The binder discussed here covers a mostly helical surface of OmpA/MotB from Marinobacter sp. ELB17, where leucine, valine and alanine side chains lie among several arginines and a glutamate. All structures and binding effects are predictions and may be mistaken.

Target sequence: MLADALKSFPDHLISIQGHSDSRSIAPALQSLYPTNWELSASRAASAVRVLREAGIDPSRMQAVGFADARPLVKEIDTVSRRKNRRIEVLLYPSQFKIKAYRPGGREPAR

Starting binder, a 114-residue nanobody: QVQLQESGGGLVQAGGSLRLSCAASGSNIKFAEVGWYRQAPGKQREFVAISVDGRTAYAGSVKGRFTISRDNAKNTVYLQMNSLEPEDTAVYYCNVFFIFSEYWGQGTQVTVSA

This is the structural model for those sequences.
């Protein structure tokens, strides 16, 4: 099970990354998801909630949405659009933390 | 394996009501985005209703007449359809977006006669 595998790497950070296809959000859905950014981020967040309920430490996780900005394949049919509608799980050691950008401010503490 | 089974379709006179059910197996729908779509003959599949995280949204053509609901203990999604019109005639599909994949039911026919 994915959660059991993630528990085997307790020193790794987990990025749950949501992706949509290129179709616009139907007007009726825009009250929930104004754009594919909200859609993809919300689906990533739902996956985080499932993993937390399965026992993954929430401090290891982040939910990220990419909308349709990072397609896996060119969209030519239903199959290709389904491939782009996906959640990716990236696992990386915590010693490779990403340095935060702070406009006009000091560098963040390590 | 996740499976979705719709039921509750049928023939009904205009102004009538039906309740569709979608029983999910192989996965818990607690955090899932669940919805209903429909496809009339010769038309593309269109959005009807969605439920996620305690919130709902509806296509304009069904708002006020249709209600999506769920029973997480029974792992089941419902669509209550009231004040049915002939234009509501279609195959209705249950849709669930669970963690890593999107799933669809086989569809259930709803026919509304004048």
């Amino acid at each position: 099970m994915l959660a059991d595998a993630l528990k085997s790497f307790p020193d790794h950070l987990i990025s749950i990354q949501g992706h949509s296809d290129s179709r616009s959000i139907a007007p009726a859905l825009q009250s929930l998801y104004p754009t594919n950014w909200e859609l993809s981020a919300s689906r990533a967040a739902s996956a985080v909630r499932v993993l937390r309920e399965a026992g993954i430490d929430p401090s290891r996780m982040q939910a990220v949405g990419f909308a349709d900005a990072r397609p896996l394949v060119k969209e030519i049919d239903t199959v290709s659009r389904r491939k782009n509608r996906r959640i990716e799980v990236l696992l990386y050691p915590s010693q490779f933390k990403i340095k935060a950008y702070r406009p006009g401010g000091r560098e963040p503490a390590r | 394996q996740v499976q979705l089974q719709e039921s509750g379709g049928g023939l009904v006179q205009a102004g009538g009501s039906l309740r569709l059910s979608c029983a999910a197996s192989g996965s818990n729908i607690k955090f899932a985005e669940v919805g209903w779509y429909r496809q009339a003959p010769g038309k593309q599949r269109e959005f009807v209703a969605i439920s996620v995280d305690g919130r709902t949204a509806y296509a304009g053509s069904v708002k006020g007449r249709f209600t999506i609901s769920r029973d997480n203990a029974k792992n089941t999604v419902y669509l209550q359809m009231n004040s049915l019109e002939p234009e509501d005639t279609a195959v209705y599909y249950c849709n669930v977006f669970f963690i890593f994949s999107e799933y669809w039911g086989q569809g259930t026919q709803v026919t509304v006669s004048a």

Numbering runs sequentially along each chain and follows no antibody scheme. At the outset, the binder's framework Phe47 and CDR2 cover the target's Ala28, Leu29 and Leu32. CDR1 and CDR3 meet the helix running through target Arg43 to Glu53, and CDR3 also reaches a neighboring strand. Each trial mutates the template, meaning the best design so far.

Trial 1, T56Y: predicted binding holds steady versus the template. Binder Thr56, in CDR2, only grazes target Leu32, and tyrosine does the same. The larger ring apparently finds nothing more to hold, and Thr56 stays.

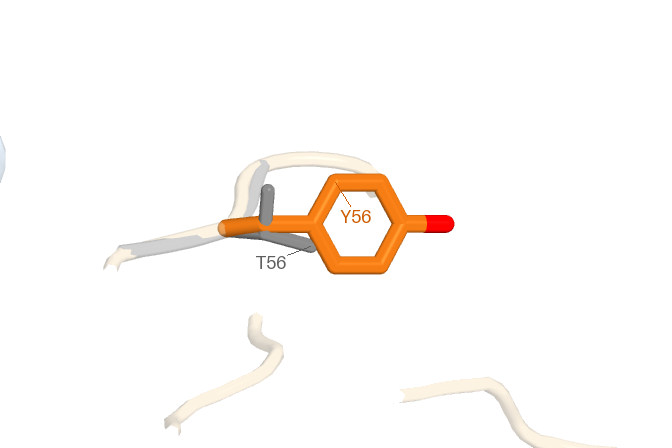
T56Y, with no target residue near enough to draw; close-ups show the old side chain in gray, the new in orange and target residues in blue. Here and below, any dashes link polar atoms that lie close in one sampled model; a bond that most other predictions lack is treated as absent in the text.

With I50V in trial 2, the binder is expected to track the template closely. Both isoleucine and valine at this CDR2 position rest against target Leu29, so that hydrophobic contact seems to tolerate one carbon fewer. The template keeps Ile50.

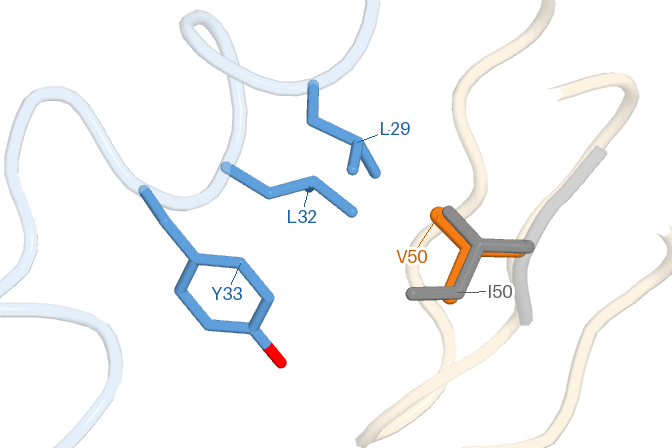
I50V with target Leu29, Leu32 and Tyr33.

Trial 3 evaluates A59W/F97Y, and the result is a looser predicted binder than the template. Beforehand, Ala59 in CDR2 brushes target Ala28, and Phe97 in CDR3 lies against target Arg43. The double mutant cannot be placed reliably on the target. Tryptophan may be too bulky for an alanine's spot, but this trial cannot separate the two mutations, and neither is kept.

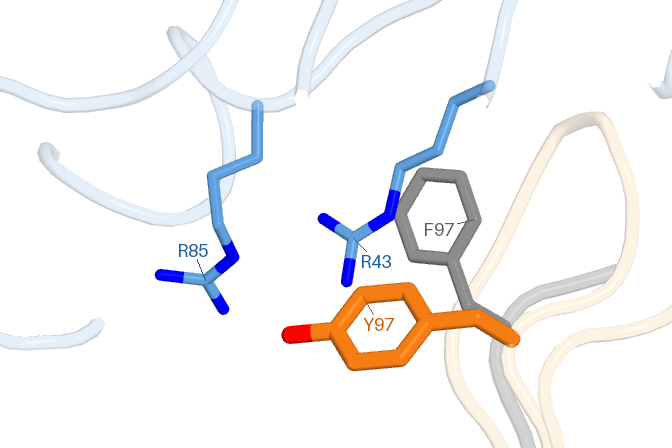
F97Y with target Arg43 and Arg85.

In trial 4, the F100A variant's predicted grip tightens. The CDR3 phenylalanine contacts target Leu2, Ile87 and Val89, whereas alanine sits against target Arg86. Binder Arg55 gains a hydrogen bond to the backbone of target Leu32, while salt bridges from binder Lys30 to target Glu53 and from binder Glu102 to target Arg85 disappear. Those losses make the gain hard to explain from contacts, though a small side chain may let the loop settle more comfortably. F100A joins the template.

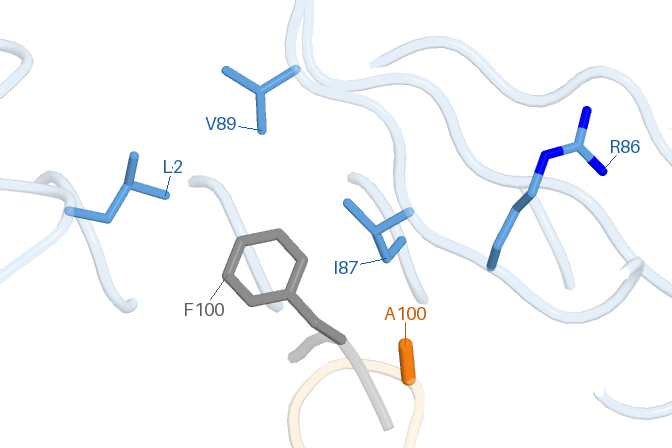
F100A with target Leu2, Arg86, Ile87 and Val89.

Trial 5, E33T: predicted binding deteriorates sharply. Binder Glu33, in CDR1, forms a salt bridge with target Arg43 and both touches and hydrogen-bonds to target Tyr33. With threonine, no dependable binding arrangement emerges. A short, neutral side chain presumably cannot replace a carboxylate reaching toward arginine, so Glu33 remains.

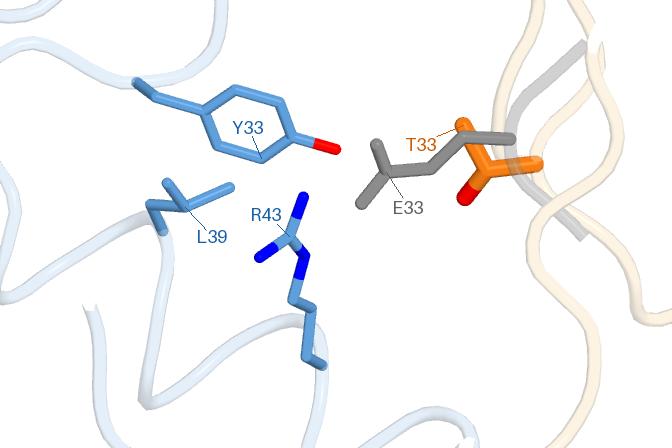
E33T with target Tyr33, Leu39 and Arg43.

Carrying F31L/I99N in trial 6, the binder is expected to underperform the template. Phe31 in CDR1 spans target Arg49, Val50 and Glu53, and leucine reaches only the latter two. In CDR3, Ile99 contacts target Ala47, while asparagine meets target Val50 instead. The binder also loses Arg55's hydrogen bond and Ala100's contact with target Arg86. Either less coverage at 31 or a polar group in a hydrophobic spot at 99 could be responsible, and both are dropped.

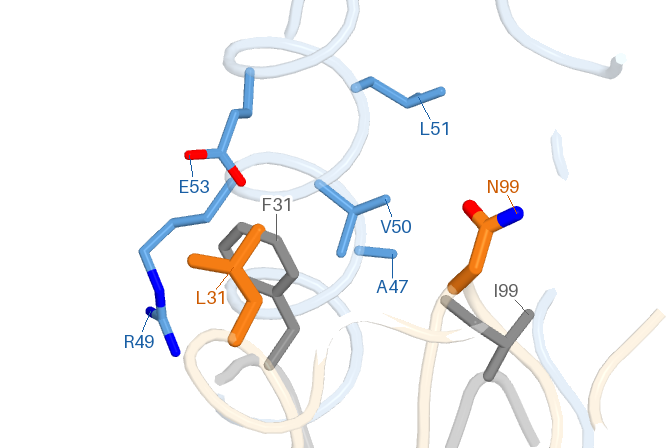
F31L/I99N with target Ala47, Arg49, Val50, Leu51 and Glu53.

F31P is under test in trial 7, and it gives a much looser predicted binder. Proline retains only target Val50 from the phenylalanine's partners. Binder Glu33, Arg55 and Ile99 each lose an interaction too, although binder Phe97 picks up target Ile87 and the salt bridge from binder Glu102 to target Arg85 returns. The broad ring seems important for covering this helix, and proline may also distort CDR1. Phe31 stays.

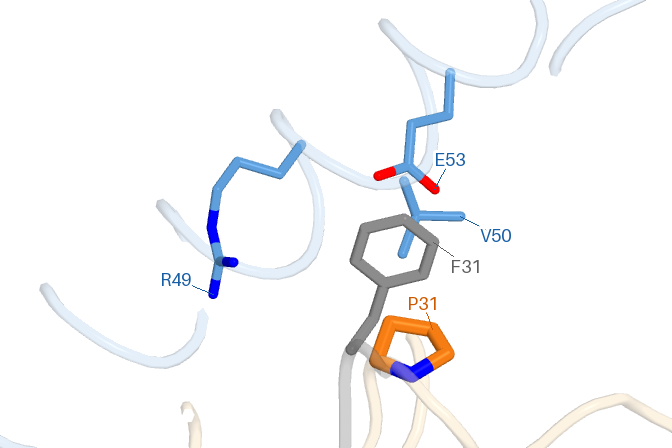
F31P with target Arg49, Val50 and Glu53.

The modelled grip of the R55M variant loosens in trial 8. Methionine preserves this CDR2 residue's contact with target Leu32 but cannot make arginine's hydrogen bond to that leucine's backbone. Something about the charged, polar tip appears useful, though it need not be that particular bond. Arg55 is retained.

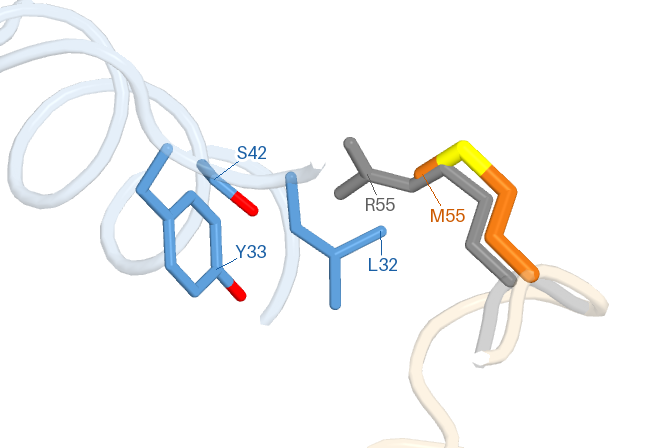
R55M with target Leu32, Tyr33 and Ser42.

Trial 9, F97Y/I99L: predicted binding improves over the template. Tyrosine keeps the ring against target Arg43 and adds a hydrogen bond to it, while leucine takes over isoleucine's contact with target Ala47. Binder Lys30 regains its salt bridge with target Glu53. The hydroxyl and the altered branching are both plausible contributors, so the credit belongs to the pair, and both enter the template. Since Tyr97 is accommodated here, A59W becomes the likelier culprit in trial 3.

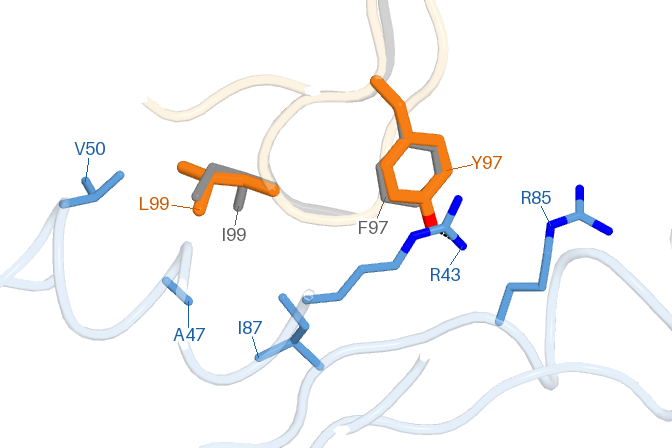
F97Y/I99L with target Arg43, Ala47, Val50, Arg85 and Ile87.

With Y97P in trial 10, the binder is predicted to fall far behind the template. Tyrosine's ring contact and hydrogen bond with target Arg43 give way to a complex too uncertain to interpret. Proline offers neither an aromatic face nor a hydroxyl, and it restricts the CDR3 backbone, any of which could matter. Tyr97 is kept.

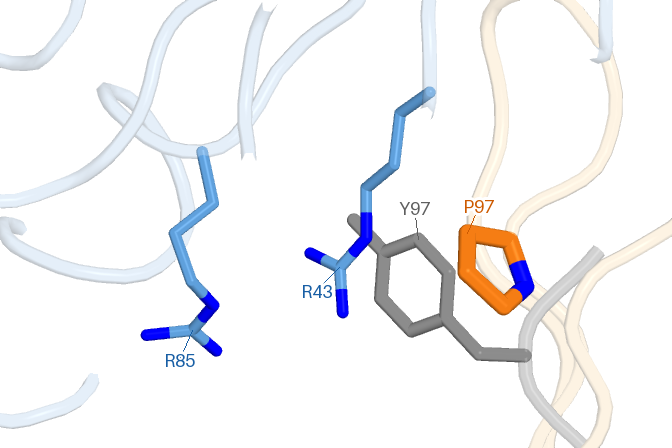
Y97P with target Arg43 and Arg85.

Trial 11 examines D53N, which is computed to bind about as tightly as the template. The CDR2 aspartate's salt bridge with target Arg49 becomes hydrogen bonds to target Ser42 and Arg49, and binder Phe98 loses contact with target Val50. Neutral polar contacts apparently can substitute for the charge here. With no gain, Asp53 stays.

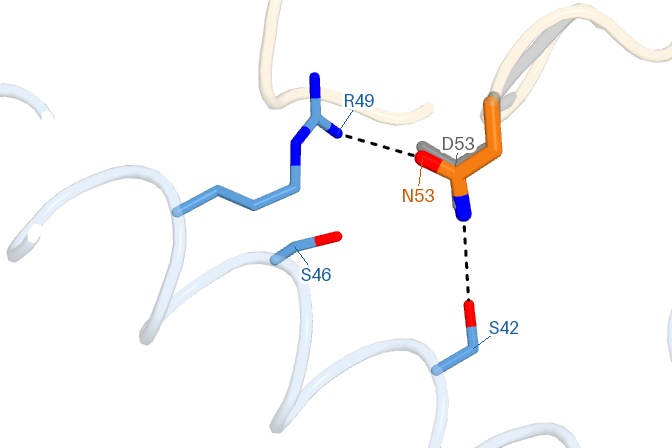
D53N with target Ser42, Ser46 and Arg49.

In trial 12, the D53N/Y97W variant's predicted hold weakens. Asparagine again replaces the salt bridge to target Arg49 with a hydrogen bond. Tryptophan lies against target Arg43 and Arg85 but lacks tyrosine's hydrogen bond. Because D53N alone makes little difference on this same template, tryptophan is the probable cause, suggesting that a larger ring is not automatically a better fit. Neither mutation is adopted.

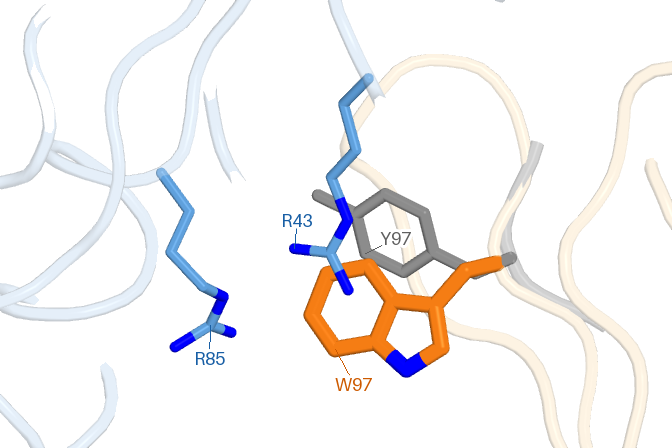
Y97W with target Arg43 and Arg85.

Trial 13, V34M: computed binding improves. Neither valine nor methionine at this CDR1 position touches the target consistently. However, the backbone of binder Phe31 gains a hydrogen bond to target Ser46, while binder Val52 loses contact with target Tyr33. The benefit is probably indirect, with methionine perhaps adjusting how the loop is supported. V34M goes into the template.

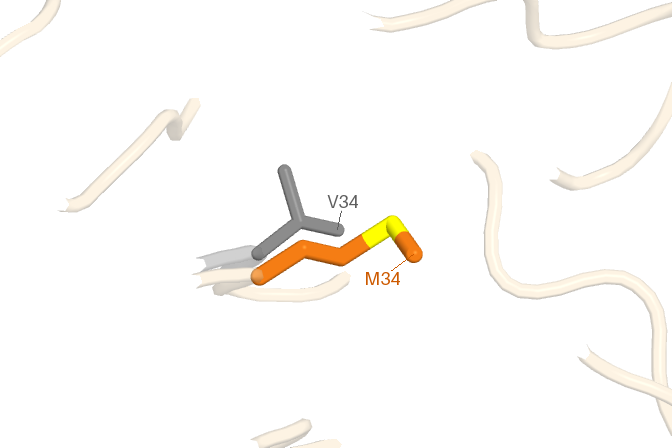
V34M, with no target residue close enough to be shown.

As long as L99R is present, in trial 14, the binder is expected to do far worse than the template. Leucine rests on target Ala47, but arginine finds no stable partner. Binder Phe31 loses its hydrogen bond to target Ser46, although binder Glu33 gains side-chain packing with target Arg43. A long, positive side chain likely suits neither this hydrophobic spot nor the arginines around it. Leu99 remains.

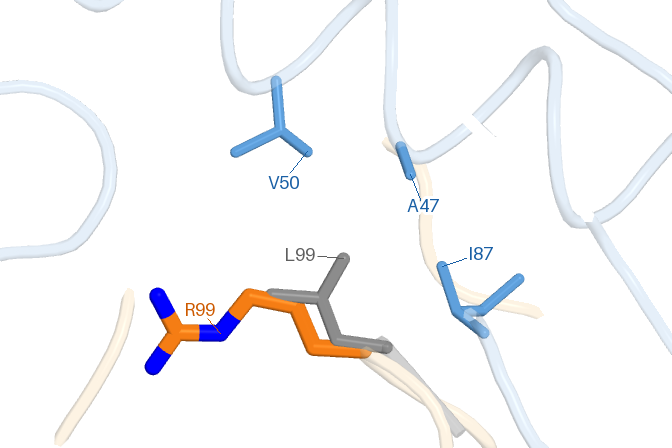
L99R with target Ala47, Val50 and Ile87.

Next comes L99V in trial 15, giving a weaker predicted binder than the template. Valine gives up target Ala47 and only skims target Val50. Binder Phe31 again loses its hydrogen bond, while binder Glu33 gains one to target Tyr33. Hydrophobicity alone seems insufficient, since leucine and isoleucine both reach Ala47 and the shorter valine does not. The template is unchanged.

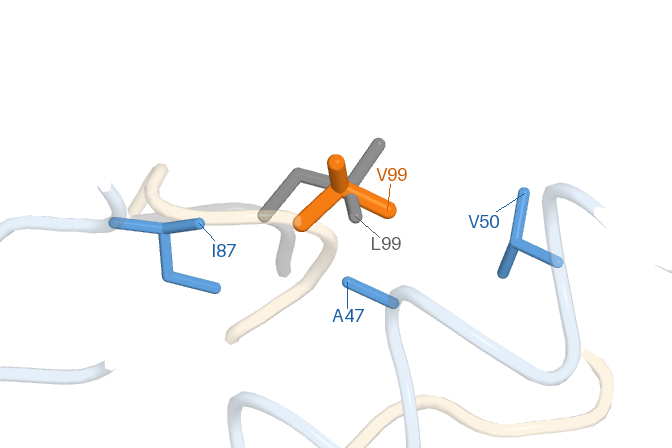
L99V with target Ala47, Val50 and Ile87.

Trial 16 revisits R55M on the current template, and the predicted grip loosens. This time binder Arg55 has no steady hydrogen bond to lose, and both side chains simply contact target Leu32. The contacts therefore leave the preference unexplained, and that bond is unlikely to be the whole story in trial 8. Arg55 stays.

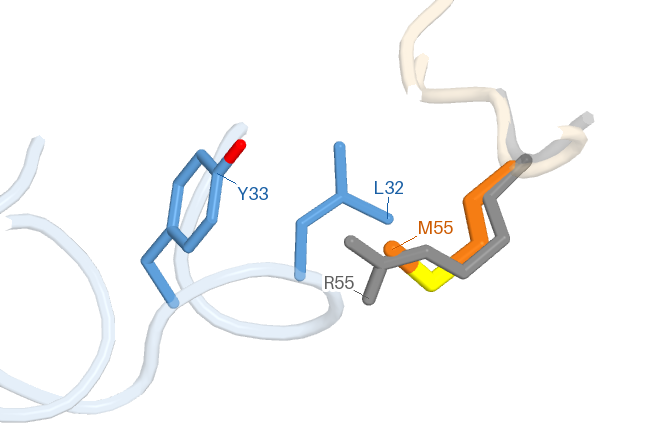
R55M with target Leu32 and Tyr33.

Trial 17, K30I: modelled binding deteriorates. The CDR1 lysine forms a salt bridge with target Glu53, whereas isoleucine makes no lasting target contact. Binder Leu99 gains a contact with target Val50, but that apparently does not make up for losing the charge pair. Lys30 is retained.

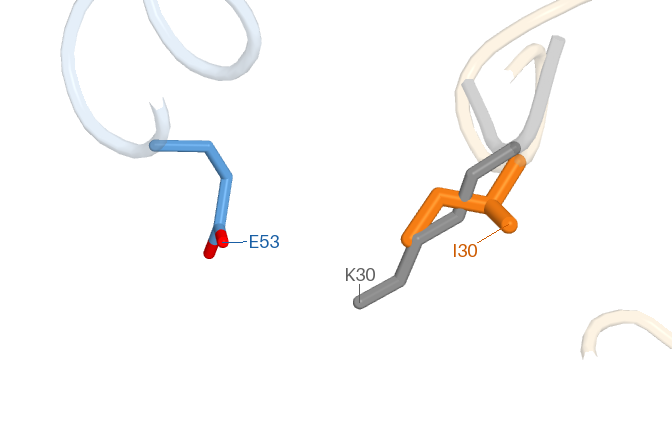
K30I with target Glu53.

With F31V/R55W in trial 18, the binder is predicted to underperform the template by a wide margin. In the template, Phe31 covers target Arg49, Val50 and Glu53 and hydrogen-bonds through its backbone to target Ser46, while Arg55 contacts target Leu32. The double mutant has no trustworthy placement. Earlier substitutions give reason to suspect both positions, but the blame cannot be divided, and neither mutation is kept.

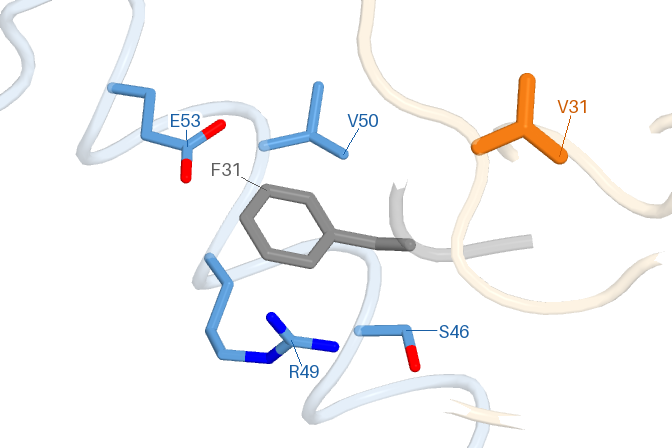
F31V with target Ser46, Arg49, Val50 and Glu53.

The best design overall is the template from trial 13, carrying V34M/F97Y/I99L/F100A. It is predicted to bind far better than the starting nanobody, with a confidently modelled interface.

Final sequence: QVQLQESGGGLVQAGGSLRLSCAASGSNIKFAEMGWYRQAPGKQREFVAISVDGRTAYAGSVKGRFTISRDNAKNTVYLQMNSLEPEDTAVYYCNVYFLASEYWGQGTQVTVSA

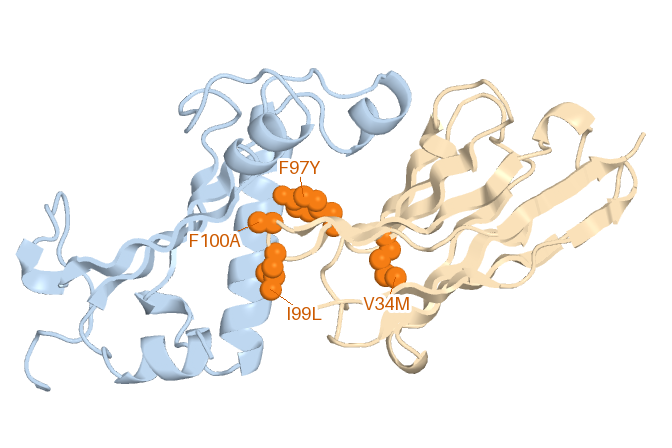
The whole final complex, with the target in pale blue, the binder in pale orange and side chains that differ from the start as orange spheres.

For this target, the predictions favor a binder that covers the helix from Arg43 to Glu53 with well-sized rings and complementary charges. Binder Phe31 spreads across target Arg49, Val50 and Glu53, with binder Lys30 pairing with that glutamate. Target Arg43 is best met by binder Glu33 and an aromatic ring at 97. Tyrosine fills that role in the best design, although its hydrogen bond does not persist there. Binder position 99 favors an aliphatic side chain long enough to reach target Ala47, position 100 favors alanine over phenylalanine beside target Arg86 and Ile87, and Met34 seems to help indirectly.

On the other side of the site, binder Phe47 and Ile50 cover target Leu29, while Arg55 and Ala57 meet target Leu32, with arginine preferred over methionine. The models tolerate valine at binder position 50, tyrosine at 56 and asparagine at 53. They argue against proline at 31 or 97, threonine at 33, isoleucine at 30, arginine or valine at 99, and probably tryptophan at 59 or 97.